# Substitutions in a minibinder against the hemocytin VWFC domain

The target is the VWFC domain of hemocytin from Bombyx mori.

Target sequence: VACRHQDNVYKVGEKWKSPTDVCETYECAADGDGKLQRLAAVQRCDRHCQPGWKYVPAEADSGQCCGKCE

Starting binder sequence: GVQLIAVDIDQGGKPYTLYIEINLDKVNKPETVTQYIYVEDENGKKTKEYEELTVKKEDDEVIIIIKMKDGNEVIIKIHNLDEDDQ

All structures and effects on binding described here are computed predictions, and none has been measured.

## D10M, N72V, E73P and D85Q

Binder D10 hydrogen-bonds to target Q43 and C65, and binder N72 to the backbone of target D46. Binder E73 pairs backbones and forms a salt bridge with target R44, while binder D85 pairs backbones with target R4.

Replacing all four gives a predicted loss. The binder shifts, the bonds made by positions 10, 72 and 85 disappear, and P73 keeps only a backbone bond to target R44. Proline has no amide hydrogen and probably suits this paired strand poorly, though no single substitution can be blamed.

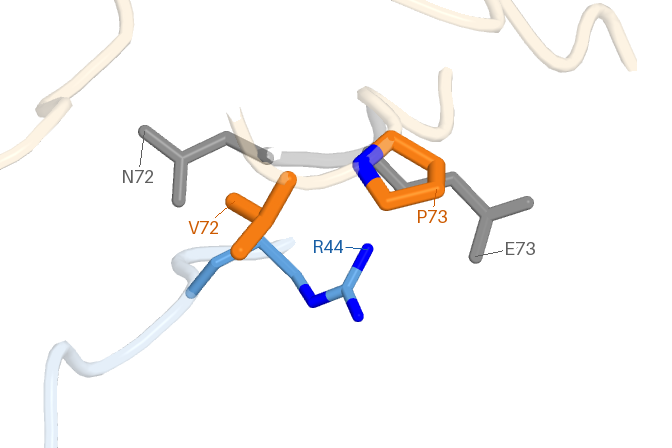
N72V and E73P near target R44, with the old binder overlaid on the new pose, old side chains gray, new ones orange and target residues blue. Dashes in these pictures mark polar contacts in a single prediction; the text goes by what most predictions agree on, which may be fewer bonds.

## D8P, D10E, N72S and H79K

In the binder's first strand, D8 grazes target K15 and D10 bonds to target Q43 and C65. In its sixth, N72 bonds to target D46 and H79 lies against target R38.

Predicted affinity is essentially unchanged. The longer E10 also reaches target Q64 and the backbone of C66. However, S72 gives up the bond to target D46, and K79 brings a positive charge close to target R38. Favorable and unfavorable changes may be cancelling.

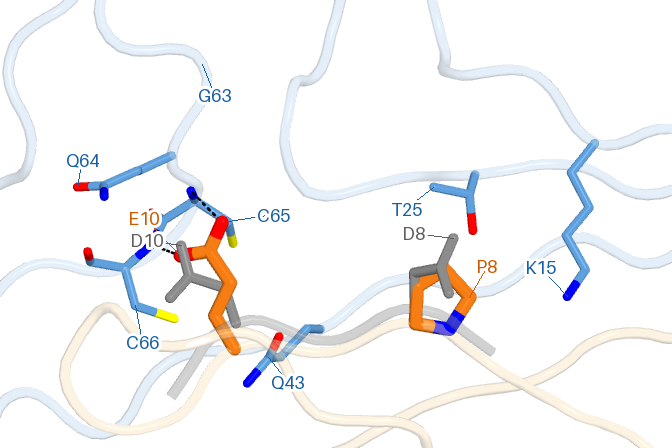
D10E and D8P with target K15, T25, Q43 and G63 to C66.

## Q3N

Binder Q3, in the first strand, hydrogen-bonds to target Q37. The variant ranks level with the starting design. Asparagine keeps the amide on a shorter side chain and only brushes target D31, G32 and Q37, which suggests the original bond contributes little.

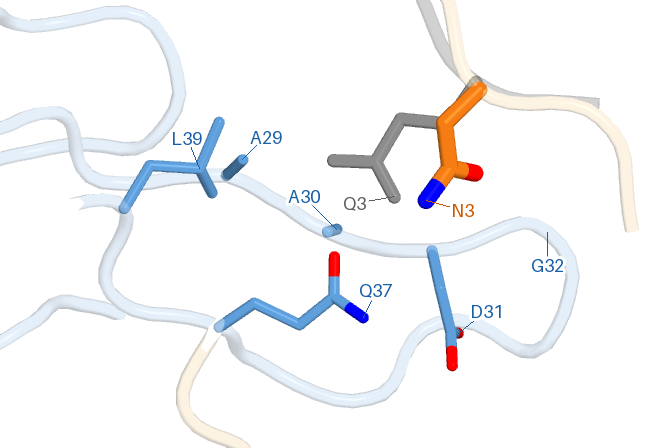
Q3N near target D31, G32, Q37 and L39.

## I9S

Binder I9 makes only marginal contact with target Q43. Serine leaves predicted binding much as it was. S9 hydrogen-bonds to that glutamine, but binder A6 and V7 lose their contacts with target K15 and A41, possibly offsetting the new bond.

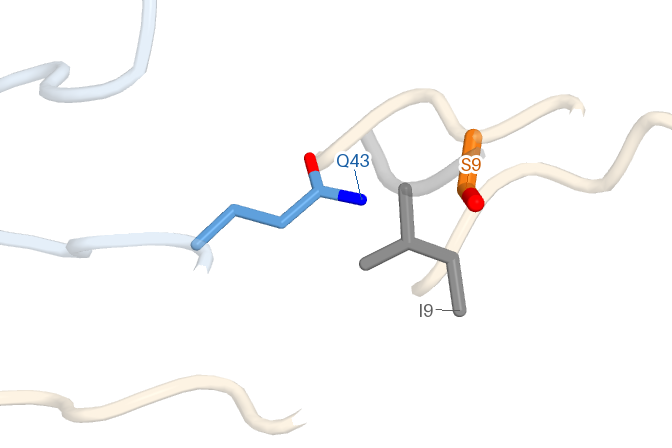
I9S beside target Q43, with the old binder overlaid on the new pose.

## L81V

In the binder's tail, L81 rests against target C3, L36 and Q37 and pairs backbones with target L36. Shortening it brings no clear predicted change. V81 keeps the pairing and touches target R38 but no longer C3. Contacts also change elsewhere, including a new salt bridge from binder D8 to target K15 that may compensate.

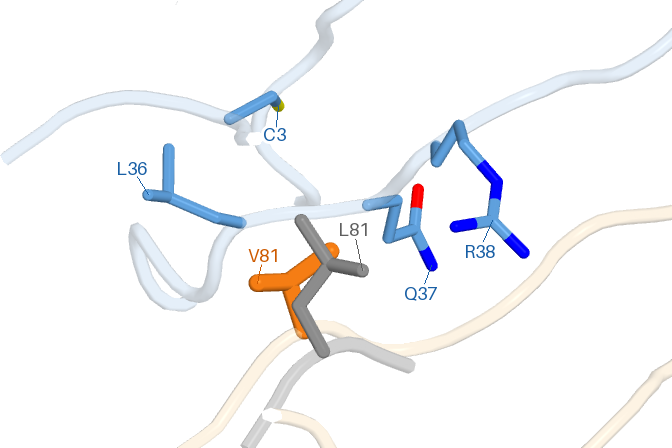
L81V among target C3, L36, Q37 and R38.

## Q3V

This substitution removes the binder amide that bonds to target Q37. The ranking holds steady, so the starting design remains the best design so far. V3 leans on target D31 and L39, and the binder's N-terminus gains backbone bonds, while binder D10, N72 and E73 lose polar contacts. The exchange appears roughly even.

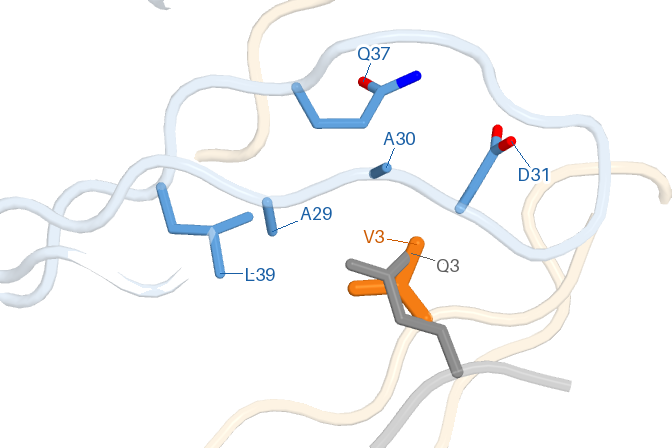
Q3V near target D31, Q37 and L39.

## D8P, D10E, I65T and H79Q

Binder D8 skims target K15, D10 bonds to target Q43 and C65, and H79 sits against target R38. Binder I65, in strand 5, has no lasting target contact.

The result is a slight predicted gain, and all four substitutions are carried forward. P8 nestles against target K15 and T25, E10 bonds to the backbone of target C65 and C66, and Q79 hydrogen-bonds to target R38. Unlike the earlier variant with P8 and E10, this one retains N72 and avoids lysine at 79. That may explain the difference, although no substitution is isolated.

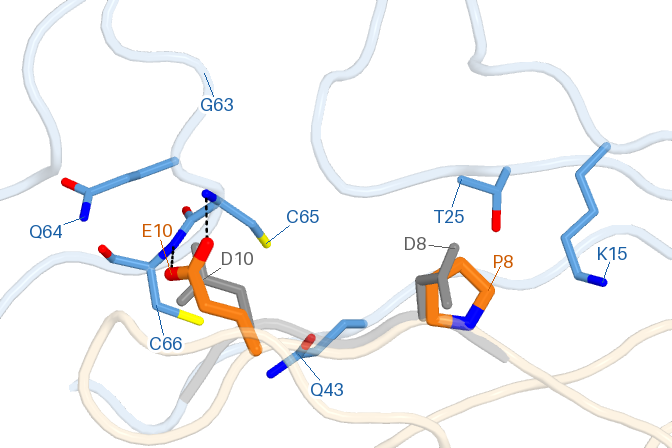
D10E and D8P alongside target K15, T25, Q43, Q64, C65 and C66.

## N72A

The side chain of binder N72 hydrogen-bonds to the backbone of target D46. Trimming it to alanine is predicted to destabilize the complex. A72 cannot make the bond and only grazes target R44 and D46, and binder I5, V7 and P8 also lose contacts. Because this substitution comes alone, it is good evidence that asparagine matters here, probably by securing the end of strand 6.

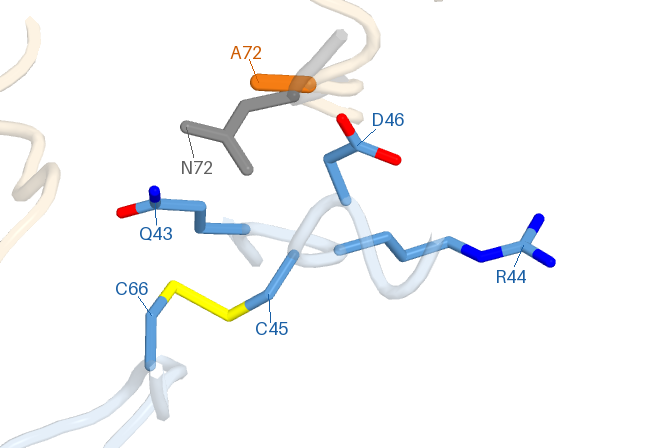
N72A near target Q43, R44, C45 and D46.

## Q3T, E10Y, D70N and N80T

Binder Q3 and N80 both bond to target Q37, E10 engages target Q43 and Q64 to C66, and D70 lies at the fringe of target D46.

Predicted affinity is lower. Neither threonine bonds to target Q37, and N70 remains peripheral. Y10 still contacts target Q43 and Q64 but loses the backbone of C65 and C66. Since other variants tolerate losing a bond to target Q37, E10Y is a plausible but unproven cause.

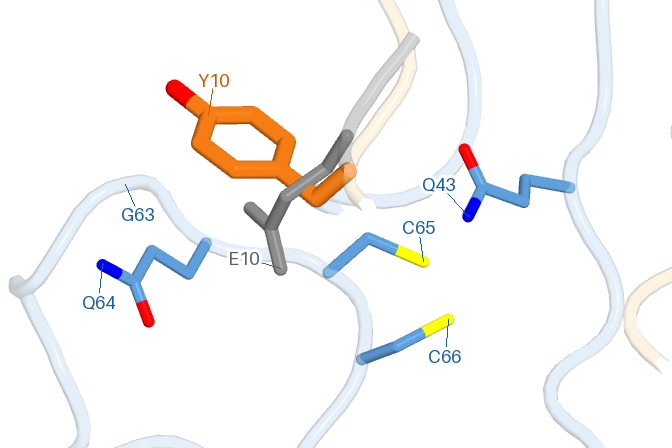
E10Y with target Q43 and G63 to C66.

## Q79E

Binder Q79 pairs backbones with target R38 and also bonds to it through its side chain. Glutamate makes no appreciable difference to predicted binding and is not kept. E79 does form a salt bridge with target R38, but the cost of drawing water away from charged groups may cancel the attraction.

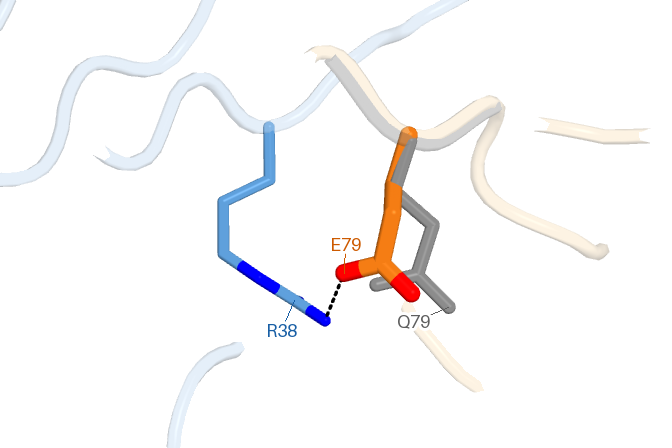
Q79E facing target R38.

## L81V alongside P8, E10, T65 and Q79

In the best design so far, binder L81 contacts target C3, L36, Q37 and R38. Here valine is predicted to impair binding. As before, it fails to reach target C3, and binder D85 loses its pairing with target R4. Leucine's length probably helps seat the tail, a benefit that compensating contacts may have masked in the starting background.

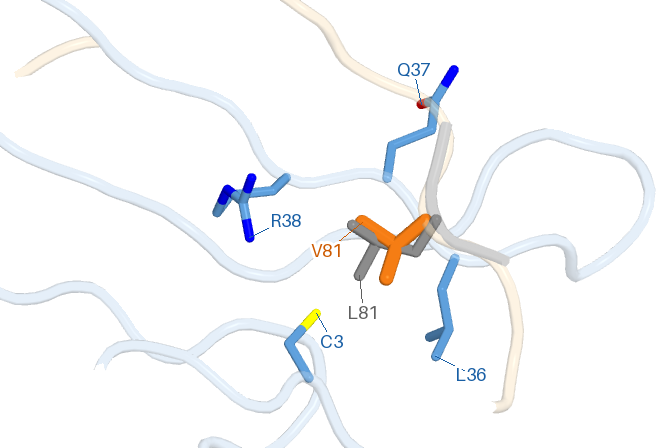
L81V beside target C3 and L36 to R38.

## P8N, G13N, N72Y and K77M

Binder P8 rests on target K15 and T25, and G13, in a loop, brushes target Q64. Binder N72 bonds to target D46, and K77 pairs backbones with target A40.

This variant ranks lower. N8 bonds to target K15, N13 bonds to target Q64, and M77 lies against target A40. Yet Y72 loses the bond to target D46, and binder E10 loses much of its hold on target Q64 to C66. As with N72A, removing the asparagine is a likely contributor.

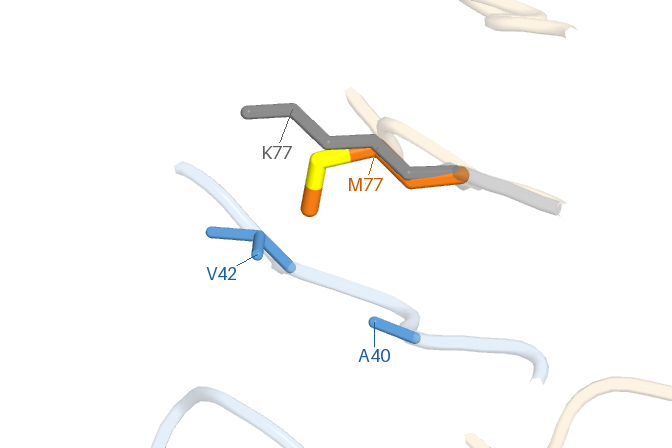
K77M next to target A40 and V42.

## K77W

Binder K77 contacts target A40 only through its backbone. With tryptophan, predicted affinity stays about the same, and lysine is retained. The large ring covers target A40 and V42, while binder P8 loses contact with target K15. Extra hydrophobic surface here seems to offer little net benefit.

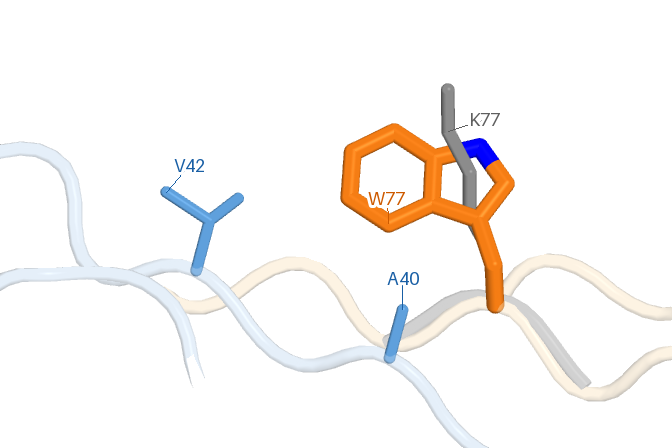
K77W with target A40 and V42.

## I20V, T34Y, N80K and D84K

Binder I20 and T34, in strands 2 and 3, make no persistent target contact. Binder N80 bonds to target Q37, and D84 skims target R4.

The set is predicted to improve binding slightly, making this the best design so far. The contacts do not explain why. K80 and K84 merely brush target L36 and R4, respectively, V20 and Y34 stay off the interface, and the side-chain bonds from binder positions 79 and 80 are lost.

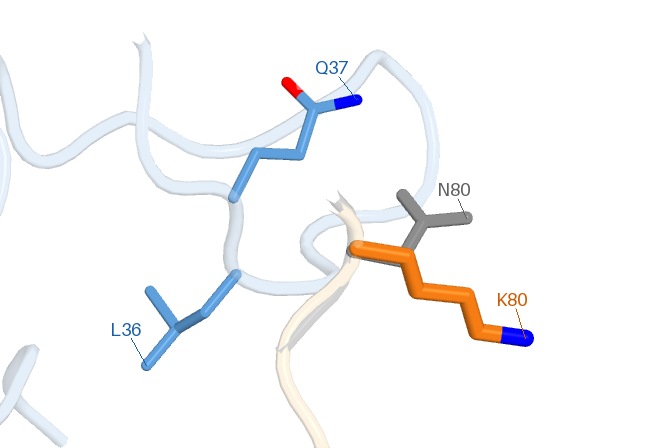
N80K near target L36 and Q37.

## E21L, K46I, D59K and Q79E

Binder E21, K46 and D59 have no regular partner on the target, and Q79 now holds target R38 by backbone pairing alone. There is neither a predicted gain nor a loss, so the set is dropped. E79 again forms a salt bridge with target R38, while the other new residues stay out of contact. Once more, the bridge appears to add little.

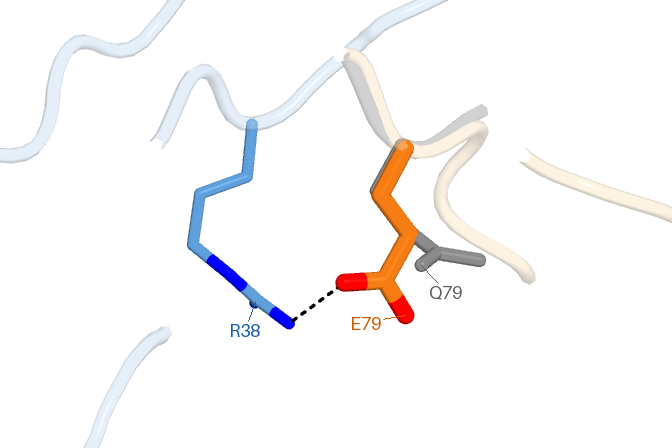
Q79E beside target R38.

## V7I, K77Y, I78L and Q79H

Binder V7 touches target A41, and I78 touches target Q37 and L39. Binder K77 and Q79 pair backbones with target A40 and R38, respectively.

Together, the substitutions are predicted to destabilize the complex. The strand slips by two residues: Y77 now pairs with target V42 and H79 with target A40, while L78 joins I7 against target A41. Binder N72, E73 and I75 lose their original hydrogen bonds. This change of register probably explains the loss, but its trigger is not isolated.

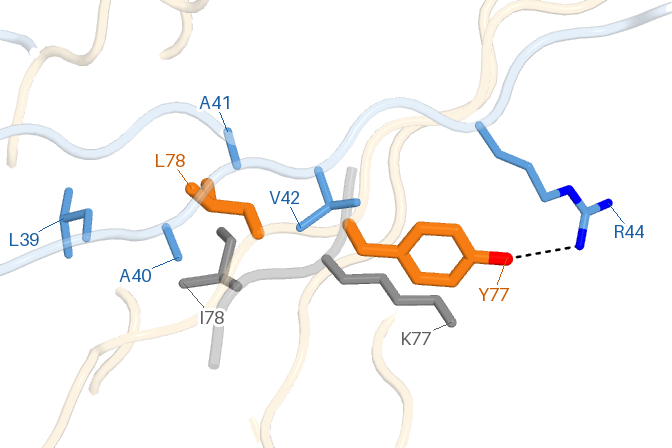
K77Y and I78L along target L39 to V42 and R44, with the old binder overlaid on the new pose.

## K77E

Binder K77 pairs backbones with target A40, on a strand that also carries target R38 and R44. Reversing its charge gives a predicted gain, and E77 is carried forward. The pairing persists and binder N72 adds a bond to target Q43, but E77 forms no salt bridge. Longer-range attraction to the target's arginines is a possible reason, which the direct contacts cannot confirm.

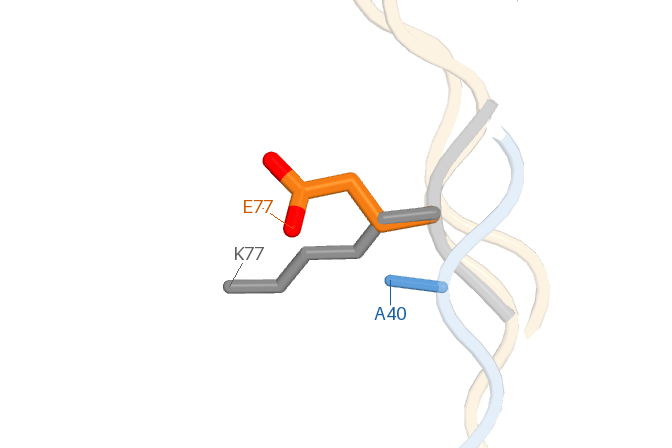
K77E opposite target A40.

## P8H, G13Y, I75V and Q86W

Binder P8 sits on target T25, and G13 bonds through its backbone to target Q64. Binder I75 lies across target V42 and R44, and the terminal Q86 contacts target R4 and L36.

The predicted loss is large. H8 and Y13 have no stable target contact, V75 keeps its pairing but loses side-chain contact with target V42, and binder E10 loses contacts with target Q43 and Q64. W86 settles against target C3, R4 and H5. Disruption around the first strand likely outweighs that new packing, though the individual effects cannot be separated.

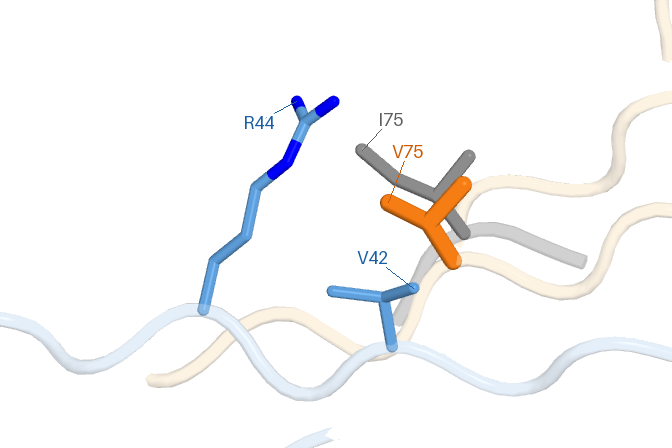
I75V near target V42 and R44.

## D60N, I63T, E77K and Q79E

Binder D60 and I63 lack sustained target contacts, while E77 and Q79 pair backbones with target A40 and R38. The variant ranks about equal to the best design so far and is not adopted. Both pairings survive, and E79 forms a salt bridge with target R38. Restoring K77 might be expected to cost something, so glutamate at 79 may compensate. However, Q79E alone brings no predicted gain, and the other substitutions could contribute.

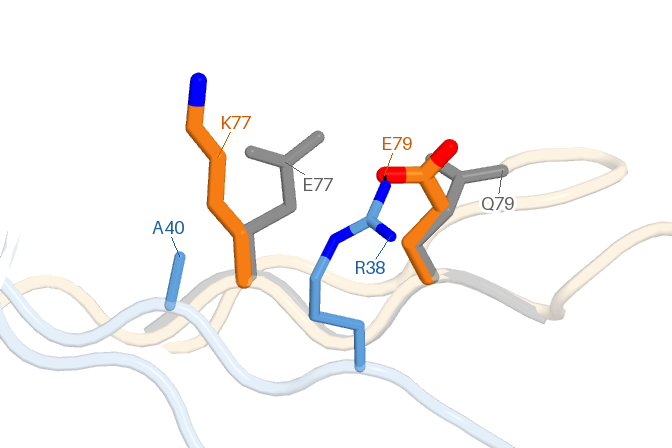
Q79E and E77K with target R38 and A40.

## The final design

The overall best is the K77E variant, which carries D8P, D10E, I20V, T34Y, I65T, K77E, H79Q, N80K and D84K. It ranks far higher than the starting design, and its interface is predicted with confidence.

Final binder sequence: GVQLIAVPIEQGGKPYTLYVEINLDKVNKPETVYQYIYVEDENGKKTKEYEELTVKKEDDEVIITIKMKDGNEVIIEIQKLDEKDQ

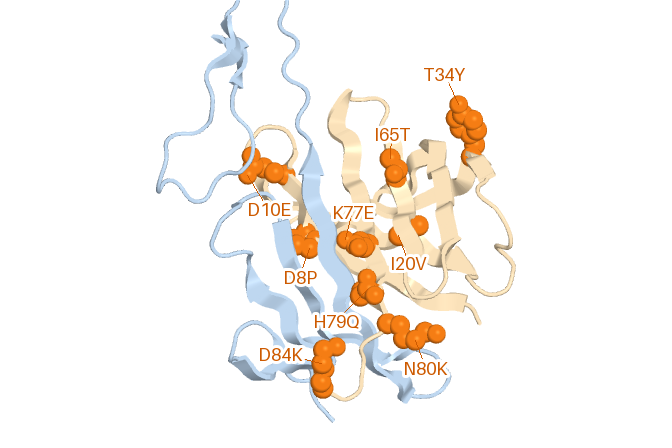
The final complex, with the target pale blue, the binder pale orange and side chains that differ from the start as orange spheres.

## What this target wants from a binder

The predictions favor strand pairing in a particular register, with binder positions 73, 75, 77, 79 and 81 opposite target R44, V42, A40, R38 and L36. Single substitutions support asparagine at 72 to bond with the backbone of target D46, glutamate over lysine at 77 and, depending on background, leucine at 81 to reach target C3.

Evidence from combined substitutions is less direct. It favors glutamate at 10 to reach the backbone of target C65 and C66, with proline at 8 and glycine at 13 nearby. It also favors keeping binder E73 opposite target R44, and isoleucines at 75 and 78 for packing.

Binder positions 3, 9 and 79 appear tolerant, and an added hydrogen bond or salt bridge there need not raise predicted affinity. The predictions argue against alanine at 72, and against combinations that put proline into the paired strand, shift its register or place bulky aromatic residues at positions 8, 10 and 13.